A lone aspartate stands out in this site on the target, Tail protein: it is the only charged residue there, set in a short loop beside helices lined mostly with small or aliphatic side chains. The binder is a nanobody of 119 residues. Every structure and every effect on binding described here comes from prediction, so treat them as plausible estimates rather than measurements.

Target sequence: MSNETDNVITLETPIKRGEQLINSVTLMKPNAGTLRGLSLASVANADVDALIKVLPRITSPSLTEQEVGALDLVDMVALAGKVVGFLSPASAQ

Starting nanobody: QVQLVESGGGLVQAGGSLRLSCAASGSLSNVLAYGWYRQAPGKQRELVAAIFRSGSTLYADSVKGRFTISRDNAKNTVYLQMNSLKPGDTAVYYCNLYKWEGGEWVSYWGQGTQVTVSS

Predicted complex (target, then binder):
């Protein structure tokens, strides 16, 4: 079971919001409501279009779709791993 | 327990093309993504292309439209087709495999292959 700091991703390239920078985001575990209107399989397999739609729903501060689509690639890979990790039955390993 | 072997690098004139290959072997379960990174002398290593388990791809702006990442699952091999090469593409290119292992995400790296683009 990860602690809360394990759900925090420090961005390699901070996101600019006016005069403010977002240096990190906290990811929350999605539930069935969070995934409404999305293909679970697409999210679980790290489909980029699906990730752009789900990440705004589970990040704090909440990112926009435009911000997710403009993420540095390394940050997108890191966030994708976190999302997929939430959906994987880790105990089945 | 994963080994990655890159090939296909070399010297090419500006405007030319190269195709890099990365053969993966070992324990290949729970792979999320393959990536191609590059590192030029005195620069930080940068991710230039990634392909996810879904088949979705991402590209750095500097290579978009010129480079294509692809994967042959039967051969456990990932490719980087590099077209319209520029001197600024000169770097060591590294294959990366990102997988779930032992309760965490782990990267495996190849030894790299040199690409040199002459003007």
């Amino acid at each position: 079971m990860s602690n809360e700091t394990d759900n925090v991703i420090t961005l390699e390239t901070p996101i600019k919001r006016g005069e403010q920078l977002i240096n990190s985001v906290t990811l929350m575990k999605p539930n069935a409501g969070t995934l409404r209107g999305l293909s679970l399989a697409s999210v679980a397999n790290a489909d980029v279009d699906a990730l752009i739609k789900v990440l705004p729903r589970i990040t704090s501060p909440s990112l926009t779709e435009q911000e997710v689509g403009a993420l540095d690639l390394v940050d997108m890979v890191a966030l994708a791993g976190k999302v997929v990790g939430f959906l994987s039955p880790a105990s089945a390993q | 327990q994963v080994q990655l072997v890159e090939s296909g690098g070399g010297l090419v004139q500006a405007g030319g093309s190269l195709r890099l290959s990365c053969a993966a072997s070992g324990s290949l379960s729970n792979v999320l993504a393959y990536g191609w990174y590059r590192q030029a002398p005195g620069k930080q290593r940068e991710l230039v292309a990634a392909i996810f388990r879904s088949g979705s791809t991402l590209y750095a702006d500097s290579v978009k439209g010129r480079f294509t990442i692809s994967r042959d699952n039967a051969k456990n091999t990932v490719y980087l087709q590099m077209n319209s090469l520029k001197p600024g593409d000169t770097a060591v290119y590294y294959c990366n495999l990102y997988k779930w292992e032992g309760g965490e995400w782990v990267s495996y790296w190849g030894q790299g292959t040199q690409v040199t683009v002459s003007s």

Residues are numbered sequentially along each chain, not by an antibody scheme. At the start, the nanobody's CDR2 (Phe52, Arg53, Ser54, Ser56 and Leu58) meets the target's Ala44 to Val48 segment and the adjacent helix. That helix, spanning target Leu73 to Val84, also receives Leu32 from CDR1, Leu47 from the framework, and Tyr98 and Trp105 from CDR3. All mutations are in the nanobody, and each mutant is compared with its parent, the best design up to that point.

## Y59I in CDR2

Taken on its own, Y59I appears to favor binding in the prediction. The nanobody's Tyr59 only grazes target Leu73, and isoleucine does the same. A smaller aliphatic side chain is chemically reasonable near a leucine, but the contacts do not explain the gain. This mutant becomes the parent.

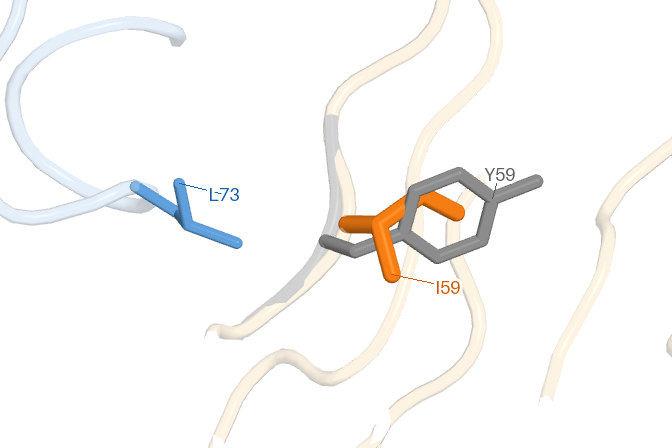
Y59I near target Leu73, with the old side chain in gray, the new one in orange and target residues in blue. Each close-up shows one of several predicted models, with close polar atoms joined by dashes; a bond that most other predictions lack is treated as absent in the text.

## S54E in CDR2

Predicted affinity for the target falls sharply after S54E. In the parent, Ser54 forms a main-chain hydrogen bond with target Asn45, also bonds to the backbone of Asn45 and Ala46, and rests against Asn45 and Asp47. With glutamate, no reliable bound arrangement emerges, so there are no new contacts to inspect. A longer, negative side chain plausibly fits badly so close to the target's backbone and its aspartate. Ser54 stays.

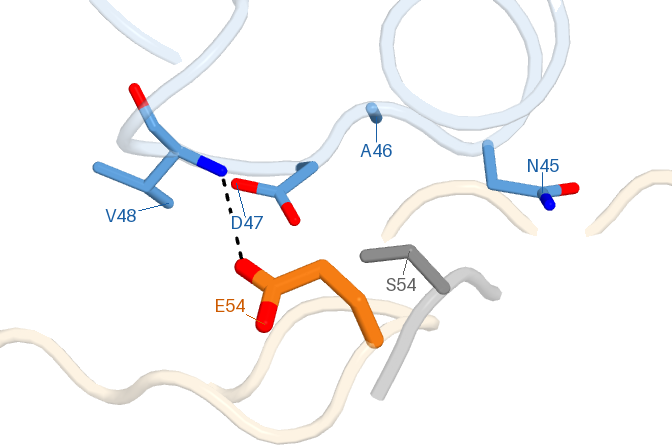
S54E with target Asn45, Ala46, Asp47 and Val48.

## F52S in CDR2

What F52S does to modelled binding is weaken it greatly. The ring of Phe52 lies against target Ala46, Val48, Val77 and Ala80, bridging the loop and the helix. The serine mutant cannot be placed on the target with confidence. A small polar group presumably leaves this hydrophobic patch unfilled, and the parent keeps its phenylalanine.

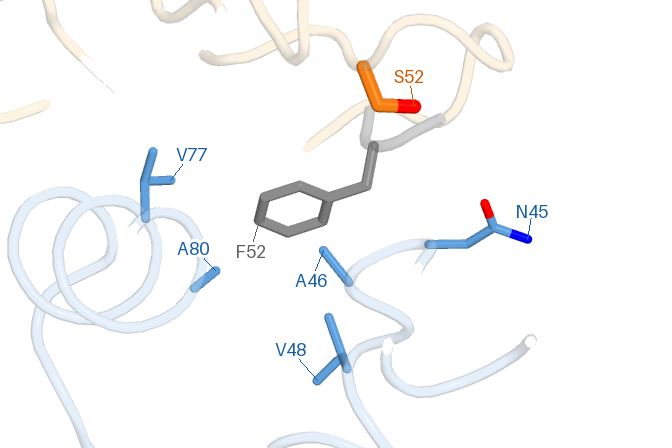
F52S with target Asn45, Ala46, Val48, Val77 and Ala80.

## S56D in CDR2

On this parent, S56D is predicted to disfavor binding strongly. Ser56 touches target Asp47 and Val48 and hydrogen-bonds to the Val48 backbone. Aspartate preserves both interactions with Val48 but brings a negative charge close to Asp47. Repulsion may contribute, although one comparison cannot show that it accounts for the loss. The mutation is dropped.

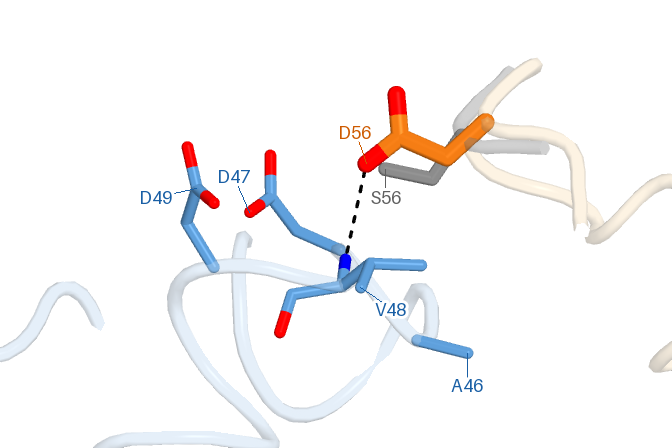
S56D with target Ala46, Asp47, Val48 and Asp49.

## R53V/W100M in CDR2 and CDR3

Relative to the parent, computed affinity decreases with R53V/W100M. Arg53 lies along target Asn45 and hydrogen-bonds to it and to the Ala44 backbone. Valine, short and nonpolar, hardly reaches Asn45, and the neighboring Ser54 loses its bond to the backbone of target Ala46. At position 100, neither tryptophan nor methionine makes a consistent contact.

The visible losses cluster around position 53, but the mutations arrive together and the blame cannot be assigned to either. Neither is kept.

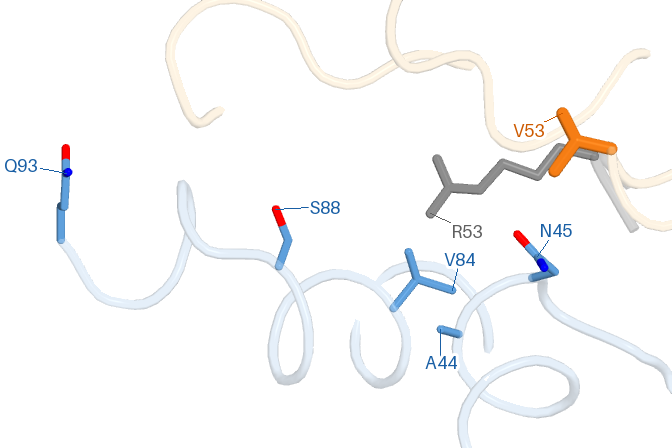
R53V with target Ala44, Asn45, Val84, Ser88 and Gln93.

## S54D in CDR2

S54D weakens predicted binding severely. Aspartate is shorter than glutamate, yet it too leaves the complex without a dependable pose, where serine hugs target Asn45, Ala46 and Asp47. Shortening the acid is therefore no remedy. Charge, extra bulk or loss of the hydroxyl could each be responsible, and Ser54 remains.

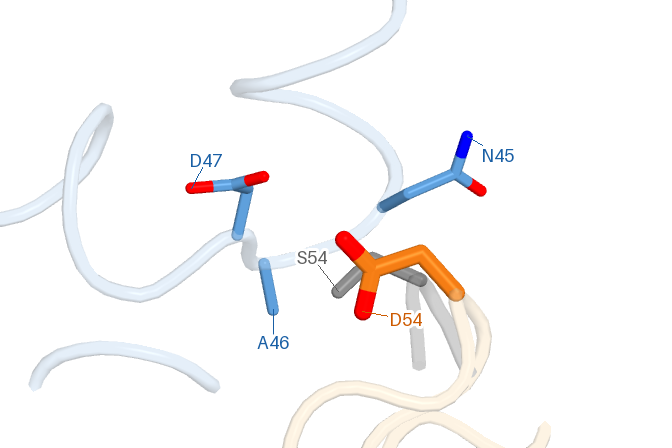
S54D with target Asn45, Ala46 and Asp47.

## W105E in CDR3

By itself, W105E appears to disfavor modelled binding heavily. Trp105 covers target Gly81 and Val84 and hydrogen-bonds to the Gly81 backbone. A glycine leaves a helix surface open, which lets a flat indole ring come close and offer its NH to the main chain. Glutamate has neither the broad face nor a side-chain donor, which probably explains why no convincing complex is predicted. Trp105 is retained.

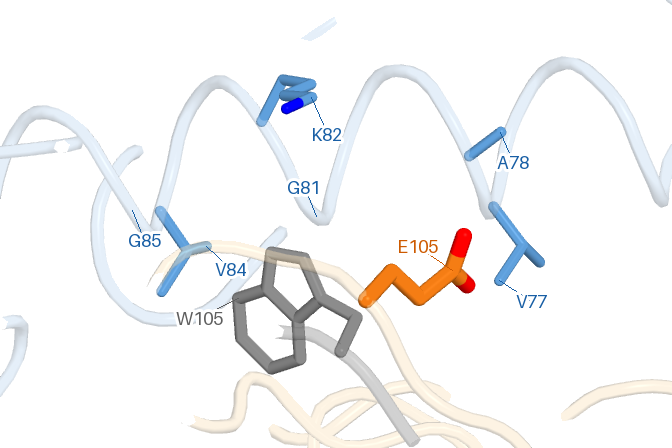
W105E with target Val77, Ala78, Gly81, Lys82, Val84 and Gly85.

## Y98K/K99N in CDR3

Expected affinity increases with Y98K/K99N. Lys98 leans on target Val77 as the tyrosine does, presumably through the hydrocarbon part of its side chain. Position 99 has no stable contact as either lysine or asparagine.

The differences appear at other residues. The nanobody's Trp100 now settles against target Gly85 and Ser88, while Leu32 loses contact with target Ala80 and Arg53 gives up its hydrogen bond to Asn45. The pair may reshape CDR3 so that an existing tryptophan reaches the target, though neither mutation can be credited alone. Both join Y59I in the new parent.

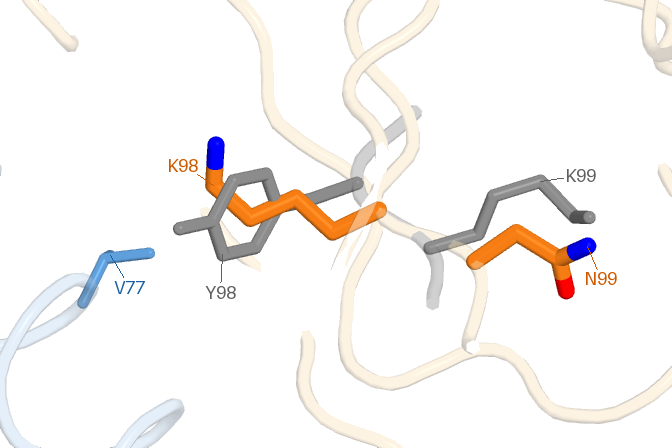
Y98K/K99N with target Val77.

## G102Y in CDR3

G102Y leaves predicted binding about where it is. Gly102 only brushes Ala92 and Gln93 at the target's C-terminus, and tyrosine finds no lasting contact. A large ring seems to add little when it has no surface to rest on. The parent is unchanged.

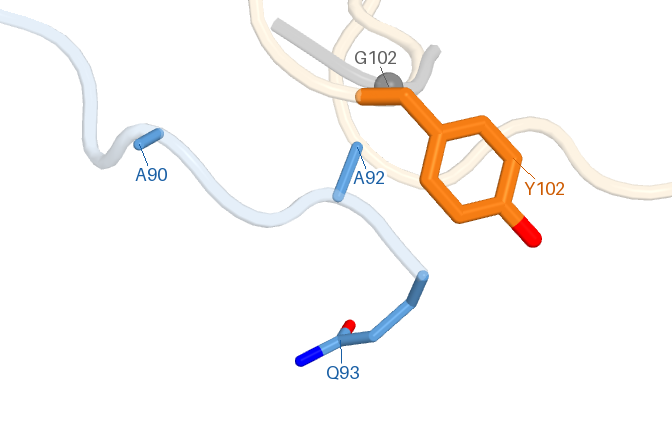
G102Y with target Ala90, Ala92 and Gln93.

## G102A in CDR3

Taken alone, G102A appears binding-neutral in the prediction. Alanine trades glycine's faint contact with target Ala92 and Gln93 for an equally faint one with Ser91. Since both a small and a large replacement are tolerated, position 102 probably lies outside the working interface. Glycine stays.

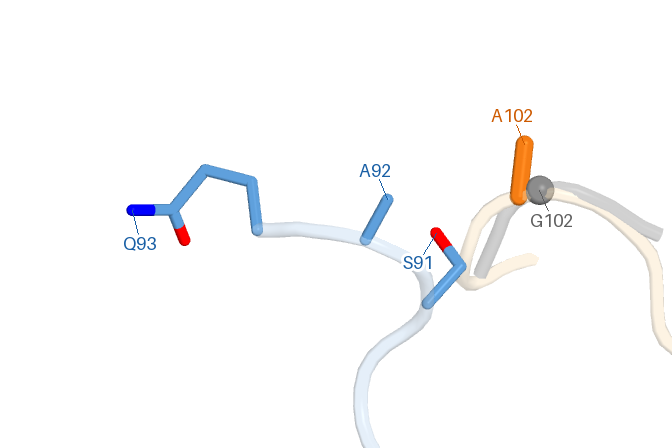
G102A with target Ser91, Ala92 and Gln93.

## A50P in CDR2

Computed affinity rises following A50P. Ala50 scarcely reaches target Val77, whereas the proline ring sits against it. The nanobody's Leu32 also regains target Ala80, while Ser54 loses its bond to the Ala46 backbone. Proline's extra carbons likely fill a small gap over the hydrophobic helix, and its rigidity may help too. A50P is carried forward into the parent.

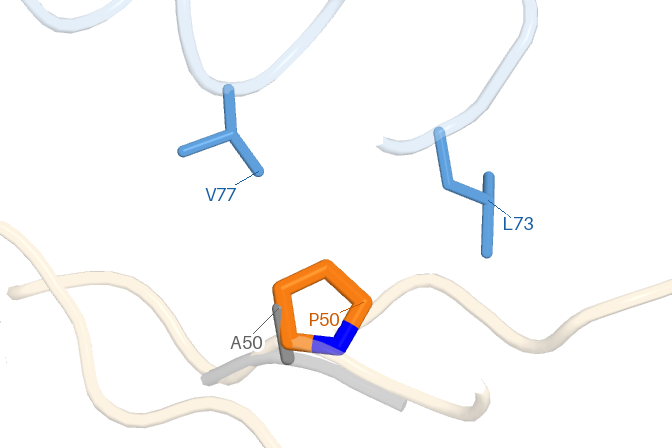
A50P with target Leu73 and Val77.

## S56D in the Pro50 background

This time, S56D leaves modelled binding roughly as it is. Ser56 in the present parent hydrogen-bonds to target Asp47, in addition to its contacts with Asp47 and Val48. Aspartate replaces that bond with a close approach of like charges but holds on to Val48 and its backbone. The nanobody's Ser54 recovers its bond to the backbone of target Ala46, and Phe52 loses touch with target Ala80.

The same mutation was very costly before Y98K/K99N and A50P, with the same charge pairing, so repulsion alone cannot decide the outcome. The recovered bond may compensate, but the contacts do not settle the matter. Recheck a mutation when its background changes. With no gain here, Ser56 stays.

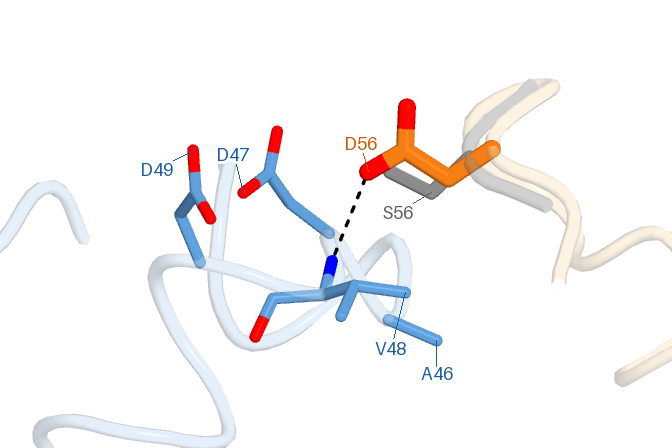
S56D with target Ala46, Asp47, Val48 and Asp49.

## S56A in CDR2

S56A appears to disfavor binding in the model. Alanine still touches target Val48, but the hydrogen bonds to Asp47 and the Val48 backbone disappear, along with the packing against Asp47. As the mutation removes only a hydroxyl, it suggests that a small polar group is useful here. It is not kept.

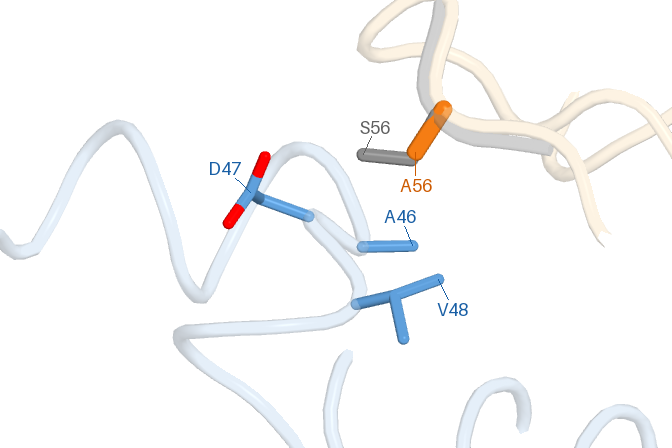
S56A with target Ala46, Asp47 and Val48.

## L32K in CDR1

Against the parent, predicted affinity drops steeply with L32K. Leu32 nestles against target Ala80, Gly81 and Val84, of which lysine retains only Val84. The disturbance extends to CDR2, where Phe52 loses target Ala80 and Arg53 loses its bond to the backbone of target Ala44. This nonpolar patch likely suits a branched hydrophobe and offers no partner for a charged amine. Leu32 remains.

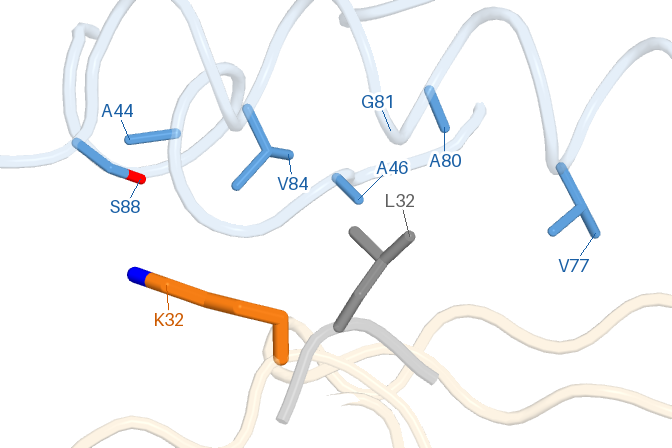
L32K with target Ala44, Ala46, Val77, Ala80, Gly81, Val84 and Ser88.

## S56E in CDR2

The expected effect of S56E is to weaken binding. Glutamate keeps serine's packing against target Asp47 and Val48 and the bond to the Val48 backbone. It loses the bond to Asp47, however, and its charge comes near both Asp47 and Asp49. The nanobody's Phe52, Ser54 and Leu58 also lose contact with target Ala80, Asp47 and Met76, respectively.

Aspartate is tolerated in this same parent, so glutamate's greater length may be the problem, reaching toward another acid and unsettling its neighbors. Serine is kept.

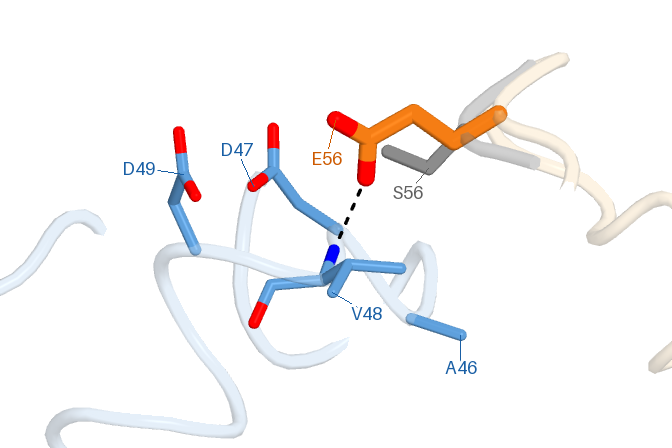
S56E with target Ala46, Asp47, Val48 and Asp49.

## R53K in CDR2

On its own, R53K is predicted to be binding-neutral. Lysine lies against target Asn45 as arginine does, but lacks the hydrogen bond to the Ala44 backbone. That bond thus seems dispensable, at least when a long, positive side chain still covers Asn45. The parent keeps Arg53.

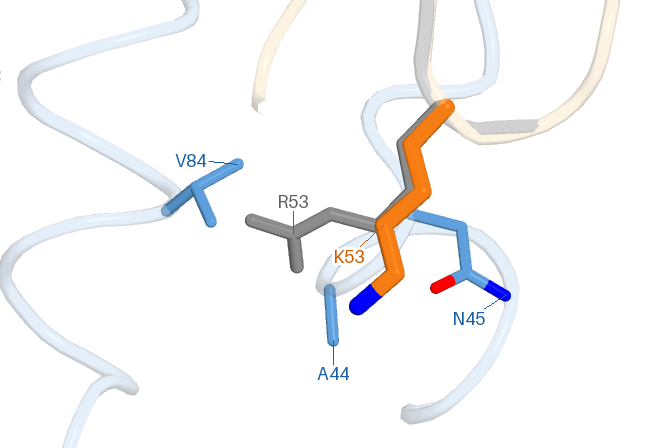
R53K with target Ala44, Asn45 and Val84.

## R53F/S54L in CDR2

Modelled affinity decreases greatly after R53F/S54L. Phe53 makes only glancing contact with target Asn45 and no bond to Ala44. Leu54 touches Asn45 but loses serine's main-chain hydrogen bond to it and the contact with Asp47. The nanobody's Ser56 also loses its bond to target Asp47 and its packing against Val48, and Leu32 parts from target Ala80.

Bulky hydrophobes probably cannot fit closely against this polar stretch. The mutations are not separated here, although the result agrees with the poor showing of the other, larger replacements for Ser54. Neither is kept.

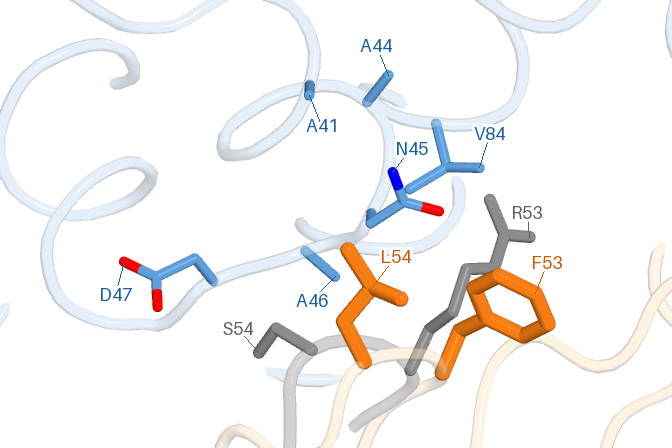
R53F/S54L with target Ala41, Ala44, Asn45, Ala46, Asp47 and Val84.

## The resulting design

The best design is A50P/Y59I/Y98K/K99N. It has a confidently modelled interface and is predicted to bind far better than the starting nanobody.

Final nanobody: QVQLVESGGGLVQAGGSLRLSCAASGSLSNVLAYGWYRQAPGKQRELVAPIFRSGSTLIADSVKGRFTISRDNAKNTVYLQMNSLKPGDTAVYYCNLKNWEGGEWVSYWGQGTQVTVSS

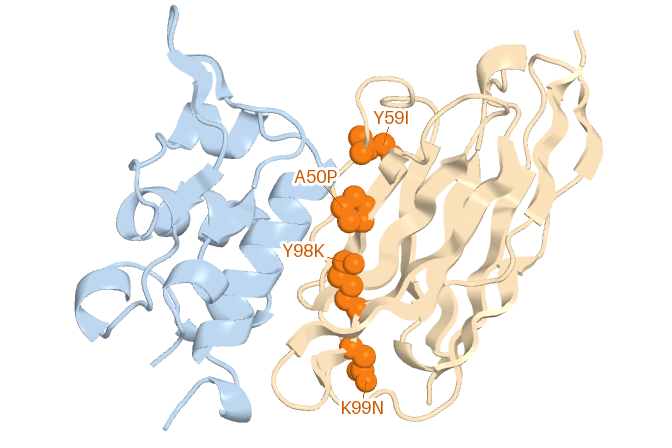
The whole final complex, with the target in pale blue, the nanobody in pale orange and side chains that differ from the start as orange spheres.

## What this target wants from a binder

Over the target's helix, the predictions favor close nonpolar packing. Keep the binder's aromatic Phe52 between target Ala46, Val48, Val77 and Ala80, its aliphatic Leu32 on Ala80, Gly81 and Val84, and its broad Trp105 over Gly81 and Val84. Compact Pro50 adds contact with target Val77. The binder's Leu47 and Leu58 cover the Leu73 end of the helix, though neither is tested by mutation.

Along target Ala44 to Val48, the predictions favor small hydrogen-bonding side chains, with serine at binder positions 54 and 56, and a long basic one, arginine or lysine, at 53. They also favor Lys98 with Asn99, a pair that accompanies Trp100 reaching target Gly85 and Ser88, and Ile59, for reasons the contacts leave open. Position 102 appears indifferent to the replacements tried.

The changes to avoid, by these predictions, are lysine at 32, serine at 52, glutamate at 105, acids at 54, and bulky hydrophobes at 53 and 54 together. At 56, alanine and glutamate both fall short of serine, while aspartate ranges from neutral to very costly depending on the rest of the binder.